Fitting a helical minibinder to 7-carboxy-7-deazaguanine synthase

This site on 7-carboxy-7-deazaguanine synthase (QueE) from Hyperthermus butylicus posed a problem of mixed chemistry. Its loops and helices presented leucine, isoleucine and proline side chains among arginines, acidic residues and exposed backbone groups. A binder had to cover the nonpolar surface while leaving the polar groups either paired or in water.

The target sequence was: MSRSARRKTSALNTVLRVVEVFASIQGEGPFTGTYSVFVRLAGCNLRCPFCDTRYAWSLEAGKPLGVEELVEEIARYEPSLVVITGGEPLLQRHPLNSLVEGLESLGLRVQLETNGILPAPARDEQLWRVYHVVSPKDVPVRVPGAKLHPSWVDYARATGRAWFKFLVANEQHVREVAEYVAKLGIPRSRVYIMPLTPEKLDMKELLELHSRIASLAVKWRLNFSPRLHLLVQLP

The starting design was an 84-residue minibinder: SPEDVIREIDETLAKVWELTVKALEAARRGNLEEAARYLREALELMRKAAELARRIGHEELEREIREYIELIERLIEIIREQRE

Backbone model:
């Protein structure tokens, strides 16, 4: 089989369009509290009205970084977790698989954040082996173009490496989430509800919202996700 | 009705993203012509969706779809750079 110079060059020079790399804590979902390095990839296939990272929507917001250089940069932080987020990271799927391969070769633990519109990983992808937090945007507040790809439910069942996280503001939202996950066959143990935080809440309001949503999580027997980084004022 | 048109736009966007995944997978296997074919089909569907949004006067949705067109065009350019 031909080993074209273009194919070899592409593998050696695989690049990602990266908005930012920074250390913080994972403030959401099953790995809340973990010392993490965040890699925010450019480009998004949604325009969520309450997105707090609008600056990552355009691919032009990202700088091209070689995957090998990025692995070395991430490794210098000595993270307990590498969180790949964005925009929507799966838009850059091919170089993302290369990044995951590099990170795993160093024994680094990886978690992906996705809106779930693009399909779950195939078995022959490096992404198959990492953890995923899937945030569908078609419930409770539907964003145009959002539809969870059904492969994510199959992937979660097959691997146990996916969880589903939903922004909620009130009990009606929680009811809609409960109906949605039941219809899709997603077990409650894989479901997180998280406060939908409007911009410019003061700390008291933020704590009250967390308390209300946490109480609803208990009432509805769902997992609760904080937005811990907001509570402790980290990026 | 405008609600029926919005539902058609939603379905069209879902198909566009499926085509985008097929294109990225074809590019990963080195099938750059196949990848380009999928992305050109995705662009045609996006332009149809943008026209549908314009017809019902939904200016914000039309603007968002035109941003998605730019995203797909940029993905095609990135794939062409890999041919170099």
């Amino acid at each position: 089989m031909s080993r074209s110079a273009r194919r070899k060059t592409s593998a050696l020079n695989t690049v990602l369009r990266v908005v930012e790399v920074f250390a913080s804590i994972q403030g959401e979902g099953p790995f809340t509290g973990t010392y993490s390095v965040f890699v925010r990839l450019a480009g998004c296939n949604l325009r969520c009205p309450f997105c707090d990272t609008r600056y990552a929507w355009s691919l032009e917001a990202g700088k091209p970084l070689g995957v090998e250089e990025l692995v070395e940069e991430i490794a210098r932080y000595e993270p307990s977790l590498v969180v790949i987020t964005g925009g929507e990271p799966l838009l850059q799927r091919h170089p993302l698989n290369s990044l995951v391969e590099g990170l795993e070769s160093l024994g680094l633990r990886v978690q992906l954040e996705t809106n779930g519109i693009l399909p779950a990983p195939a078995r022959d992808e490096q992404l198959w082996r990492v953890y995923h937090v899937v945030s569908p945007k078609d419930v409770p507040v539907r964003v145009p173009g959002a539809k969870l790809h059904p492969s994510w439910v199959d992937y979660a069942r097959a691997t146990g490496r996916a969880w589903f996280k939903f922004l909620v503001a009130n009990e009606q939202h929680v009811r809609e989430v409960a109906e949605y996950v039941a219809k899709l066959g997603i077990p409650r143990s894989r479901v997180y509800i998280m406060p939908l935080t409007p911009e410019k809440l003061d700390m008291k309001e933020l704590l009250e919202l967390h308390s209300r949503i946490a109480s609803l999580a208990v009432k509805w027997r769902l997992n609760f996700s904080p937005r811990l980084h907001l509570l402790v004022q980290l990026p | 009705s405008p609600e029926d048109v919005i539902r058609e736009i939603d379905e069209t966007l879902a198909k566009v993203w499926e085509l985008t995944v097929k294109a990225l997978e074809a590019a990963r296997r080195g099938n750059l012509e196949e990848a380009a074919r999928y992305l050109r089909e995705a662009l045609e569907l996006m332009r149809k969706a943008a026209e549908l949004a314009r017809r019902i006067g939904h200016e914000e949705l039309e603007r968002e779809i035109r941003e998605y067109i730019e995203l797909i065009e940029r993905l095609i350019e990135i794939i062409r750079e890999q041919r170099e």

All structures and binding effects described here were computed, and none was measured.

At the start, binder helix 1 laid L13, W17 and V21 against the target, flanked by salt bridges from D10 to target R142 and from R28 to target D124. On helix 3, E64, E67 and Y68 gathered around target R47, while L71 met target L59 and L91. Each mutant was made from the running best and compared with it.

Mutant 1. W17N was predicted to diminish binding greatly. The helix 1 tryptophan had rested against target N45 and I117, and with asparagine the binder could not be placed reliably. A small polar amide probably could not replace the broad indole surface. The starting design remained the running best.

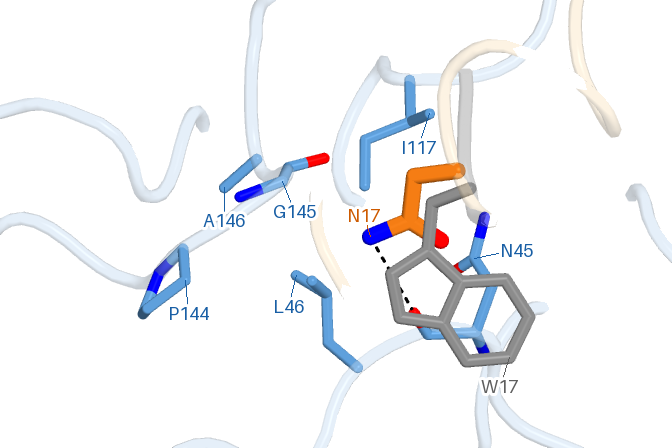
W17N is shown near target N45 and I117, with the old binder overlaid on the new pose, the old side chain gray, the new one orange and target residues blue. In every panel, a dashed line is a polar contact in that particular model; the description keeps to bonds found in a majority of the models.

Mutant 2. Q82Y with E84Q came out far behind in the prediction and was discarded. Q82, late in helix 3, had only grazed target S10 and H94, and the terminal E84 had no consistent partner. The mutant had no dependable binding pose, a loss that these sparse contacts did not explain.

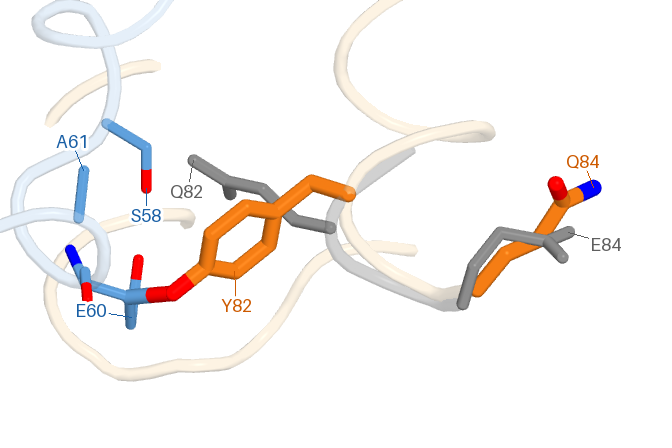
Q82Y and E84Q are shown with target S58, E60 and A61, the old binder overlaid on the new pose.

Mutant 3. With V21A and L24Y, both in helix 1, the modelled interaction became much stronger. Alanine kept valine's contact with target P119 but gave up L118. Where leucine had skimmed target L90 and L91, tyrosine lay against R93, and binder R28 gained a contact with target E125. The smaller residue at 21 may have let the helix settle better, although neither edit was tested alone. This mutant became the running best.

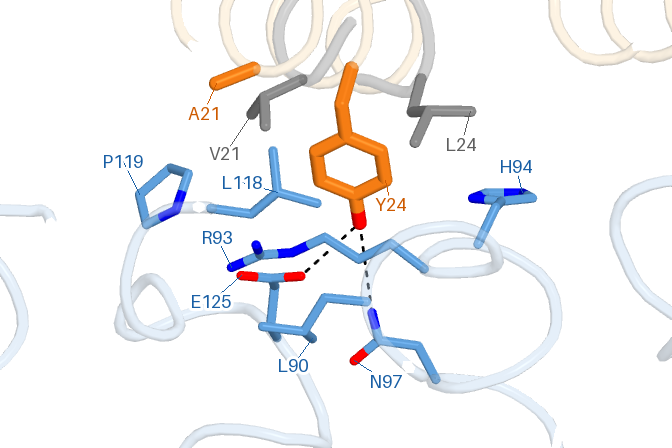
V21A and L24Y are shown among target L90, R93, L118 and P119.

Mutant 4. Y24L with L75Y improved predicted binding again. The restored leucine exchanged target R93 for glancing contacts with L90, L91 and L118. On helix 3, Y75 made a hydrogen bond to the backbone of target L91, which the leucine side chain could not do. Binder W17 also gained a hydrogen bond to the target N45 backbone, and binder L61 reached target P144. Y24 thus appeared dispensable, and the running best now carried V21A and L75Y.

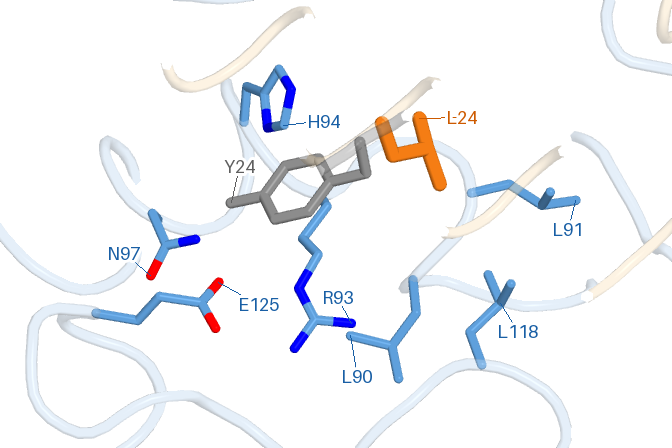
Y24L is shown beside target L90, L91, R93 and L118.

Mutant 5. E64M with Y75L came out slightly behind in the prediction and was not kept. Methionine, on helix 3, retained the contact with target R47 and added P144, while L75 lay against target L59. The hydrogen bonds to the target backbone at L91 and N45 disappeared. Their loss, or the removal of a negative charge near R47, may have outweighed the new contacts.

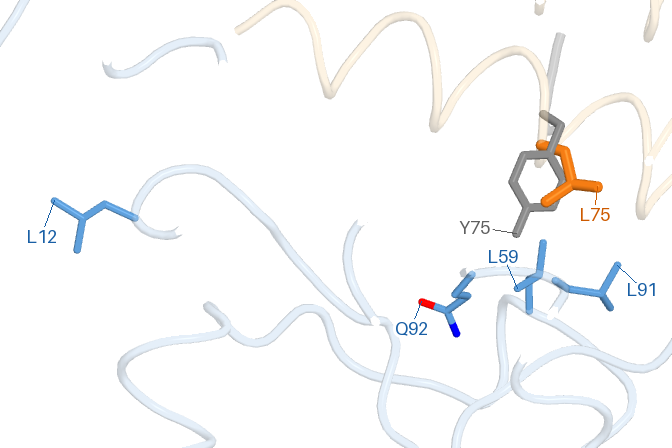
Y75L is shown with target L59, L91 and Q92.

Mutant 6. Y75L with I78W was predicted to boost binding slightly. Position 75 again lost its hydrogen bond, while tryptophan, further along helix 3, touched target L12 as isoleucine had. Binder E18 gained a salt bridge to target K147, and binder L61 left target P144. The larger ring may have compensated for the missing tyrosine. The new running best carried V21A and I78W.

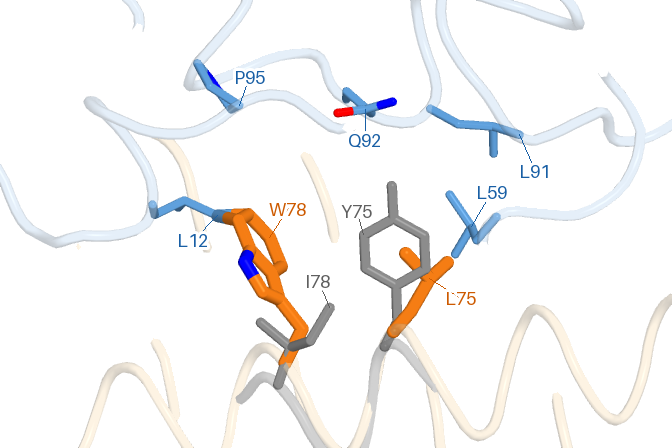
I78W and Y75L are shown near target L12, L91, Q92 and P95.

Mutant 7. A21S with W78I left predicted binding essentially unchanged. Serine met target P119 as alanine had, suggesting that either small side chain fitted. Isoleucine lost target L12 and only brushed R17 and L59, and binder E18 lost its salt bridge at little apparent cost. The running best stood.

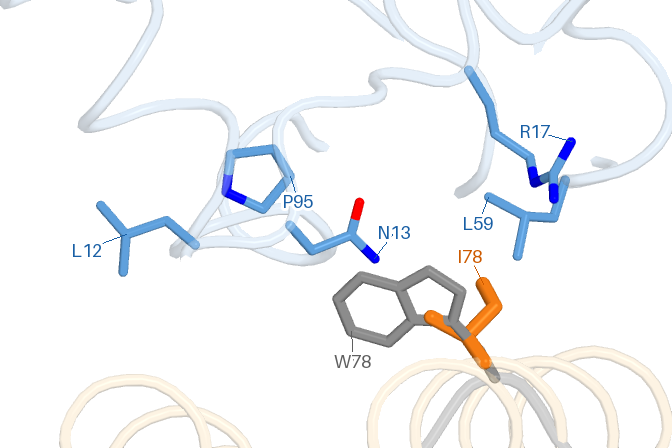
W78I is shown with target L12, R17 and L59.

Mutant 8. T20L with W78I came out about level in the prediction and was not adopted. On helix 1, leucine reached target L118, whereas threonine had made no lasting contact. I78 lost target L12, and the salt bridge from binder E18 again disappeared. These effects may have cancelled, or each may have been small.

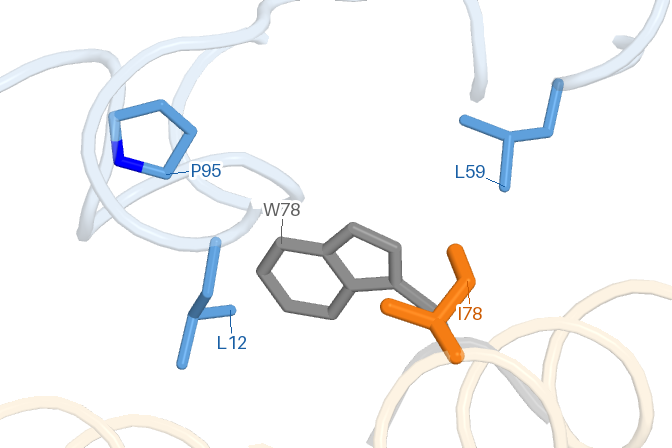
W78I is shown beside target L12, L59 and P95.

Mutant 9. A27Q made the modelled interaction slightly stronger. The helix 1 alanine had scarcely reached target L12 and H94, but glutamine lay against H94, its length and amide plausibly suiting that polar ring. Binder W78 gained a contact with target P95 and binder E81 paired with target R17, although the E18 bridge was lost. A27Q joined V21A and I78W in the running best.

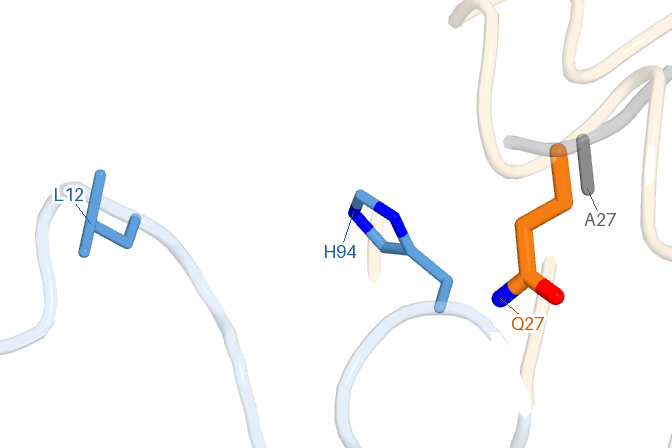
A27Q is shown with target L12 and H94.

Mutant 10. E25Y, Q27A and W78I together reduced predicted binding and were dropped. Neither residue at position 25 of helix 1 engaged the target consistently. A27 lost target H94, I78 lost target Q92 and P95, and binder L13, L24 and R74 also lost packing. The thinner interface was a plausible cause, but no single edit could be blamed.

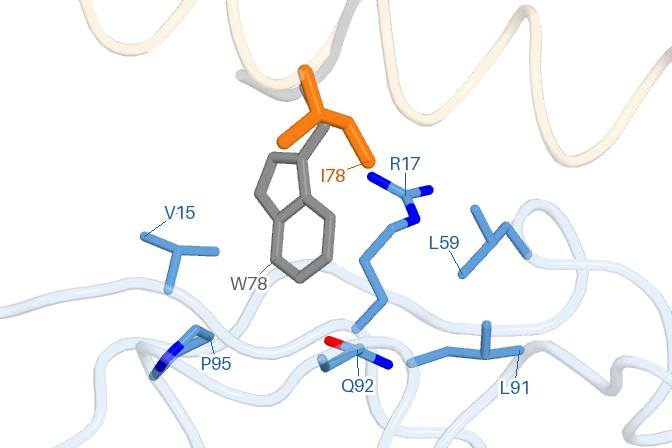
W78I is shown among target R17, L59, Q92 and P95.

Mutant 11. With Q27A, W78I and Q82L, the modelled interaction became much weaker, so the running best was retained. L82 found target L12, but positions 27 and 78 lost their packing against target H94, Q92 and P95, and binder E81 lost its salt bridge. Both mutants that replaced Q82 had fared badly, hinting at a preference for glutamine, though both carried other edits.

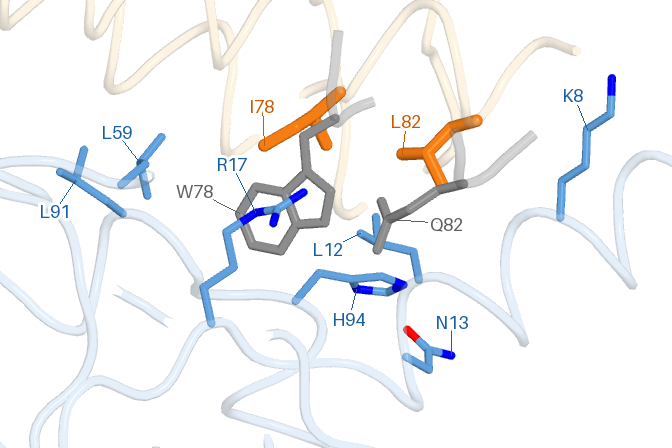
W78I and Q82L are shown near target L12, N13, L59 and H94.

Mutant 12. T20V, E25A and W78I had little effect on predicted binding and were not carried forward. Valine grazed target L91 as threonine had, and position 25 still lacked a partner. Packing was lost at binder positions 13, 24, 74 and 78, as in mutant 10, so those losses alone probably did not explain that earlier decline.

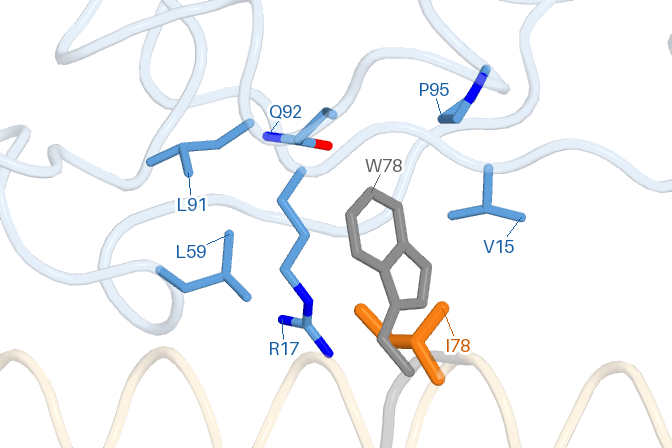
W78I is shown with target L59, L91, Q92 and P95.

Mutant 13. Q27A, E67W and W78I were predicted to diminish binding sharply and were rejected. On helix 3, E67 had both packed against target R47 and paired with its charge; tryptophan instead touched target C44 and W57. Positions 27 and 78 lost their packing as before. The neutral ring could not replace the salt bridge, a likely contributor to the decline.

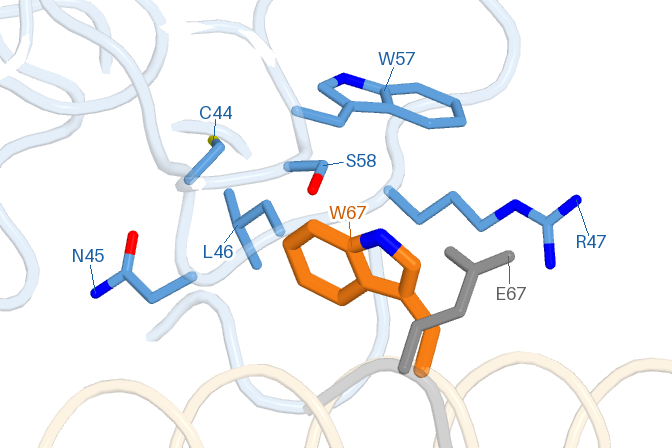
E67W is shown beside target C44, R47 and W57.

Mutant 14. After T20I, Q27A and W78I, predicted binding was about the same, and the running best stayed. I20 lightly touched target L91 and L118, while A27 and I78 had no stable partners. Unless I20 compensated substantially, Q27 and W78 contributed little. By inference, the declines in mutants 10, 11 and 13 owed more to E25Y, Q82L and E67W, although no direct contact explained an effect at position 25.

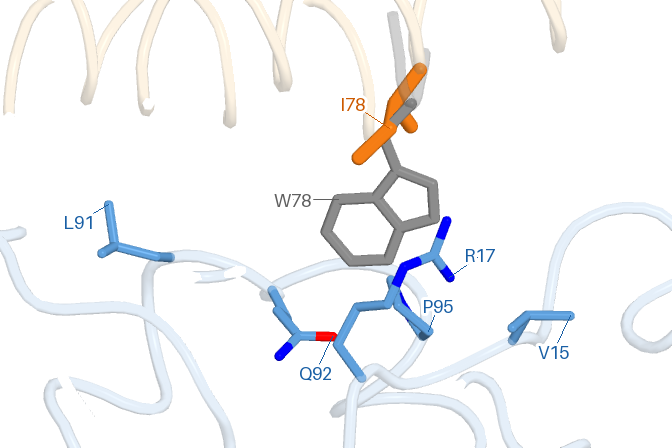
W78I is shown near target R17, Q92 and P95.

The best design overall was mutant 9, which carried V21A, A27Q and I78W. It came out far ahead of the start in the prediction, with a confidently modelled interface.

Its sequence was: SPEDVIREIDETLAKVWELTAKALEAQRRGNLEEAARYLREALELMRKAAELARRIGHEELEREIREYIELIERLIEWIREQRE

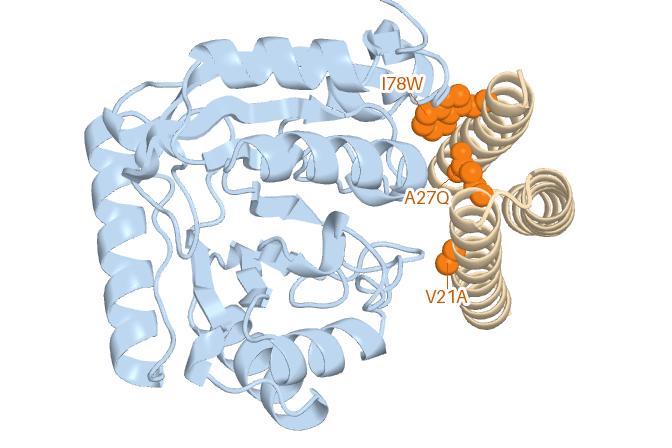
The final complex is shown with the target pale blue, the binder pale orange and the side chains changed by V21A, A27Q and I78W as orange spheres.

The predictions favored a binder with nonpolar packing bordered by complementary charges. On helix 1, this meant a broad aromatic at 17 against target N45 and I117, leucines at 13 and 24, and a small residue at 21 against target P119, the likeliest source of the largest gain. On helix 3, Y68 covered target N45, L46 and R47 and hydrogen bonded to the R47 backbone, while L61 and L71 met target P144 and L91. Binder D10, R28, E67, R74 and E81 paired with target R142, D124, R47, E60 and R17, respectively. Glutamine at 27 and tryptophan at 78 appeared to be modest refinements, and extra nonpolar bulk at 20 brought no evident benefit. The predictions argued most directly against a small polar replacement for W17 and, from combined edits only, against trading E67 for a bulky neutral residue, making Q82 more hydrophobic or placing tyrosine at 25.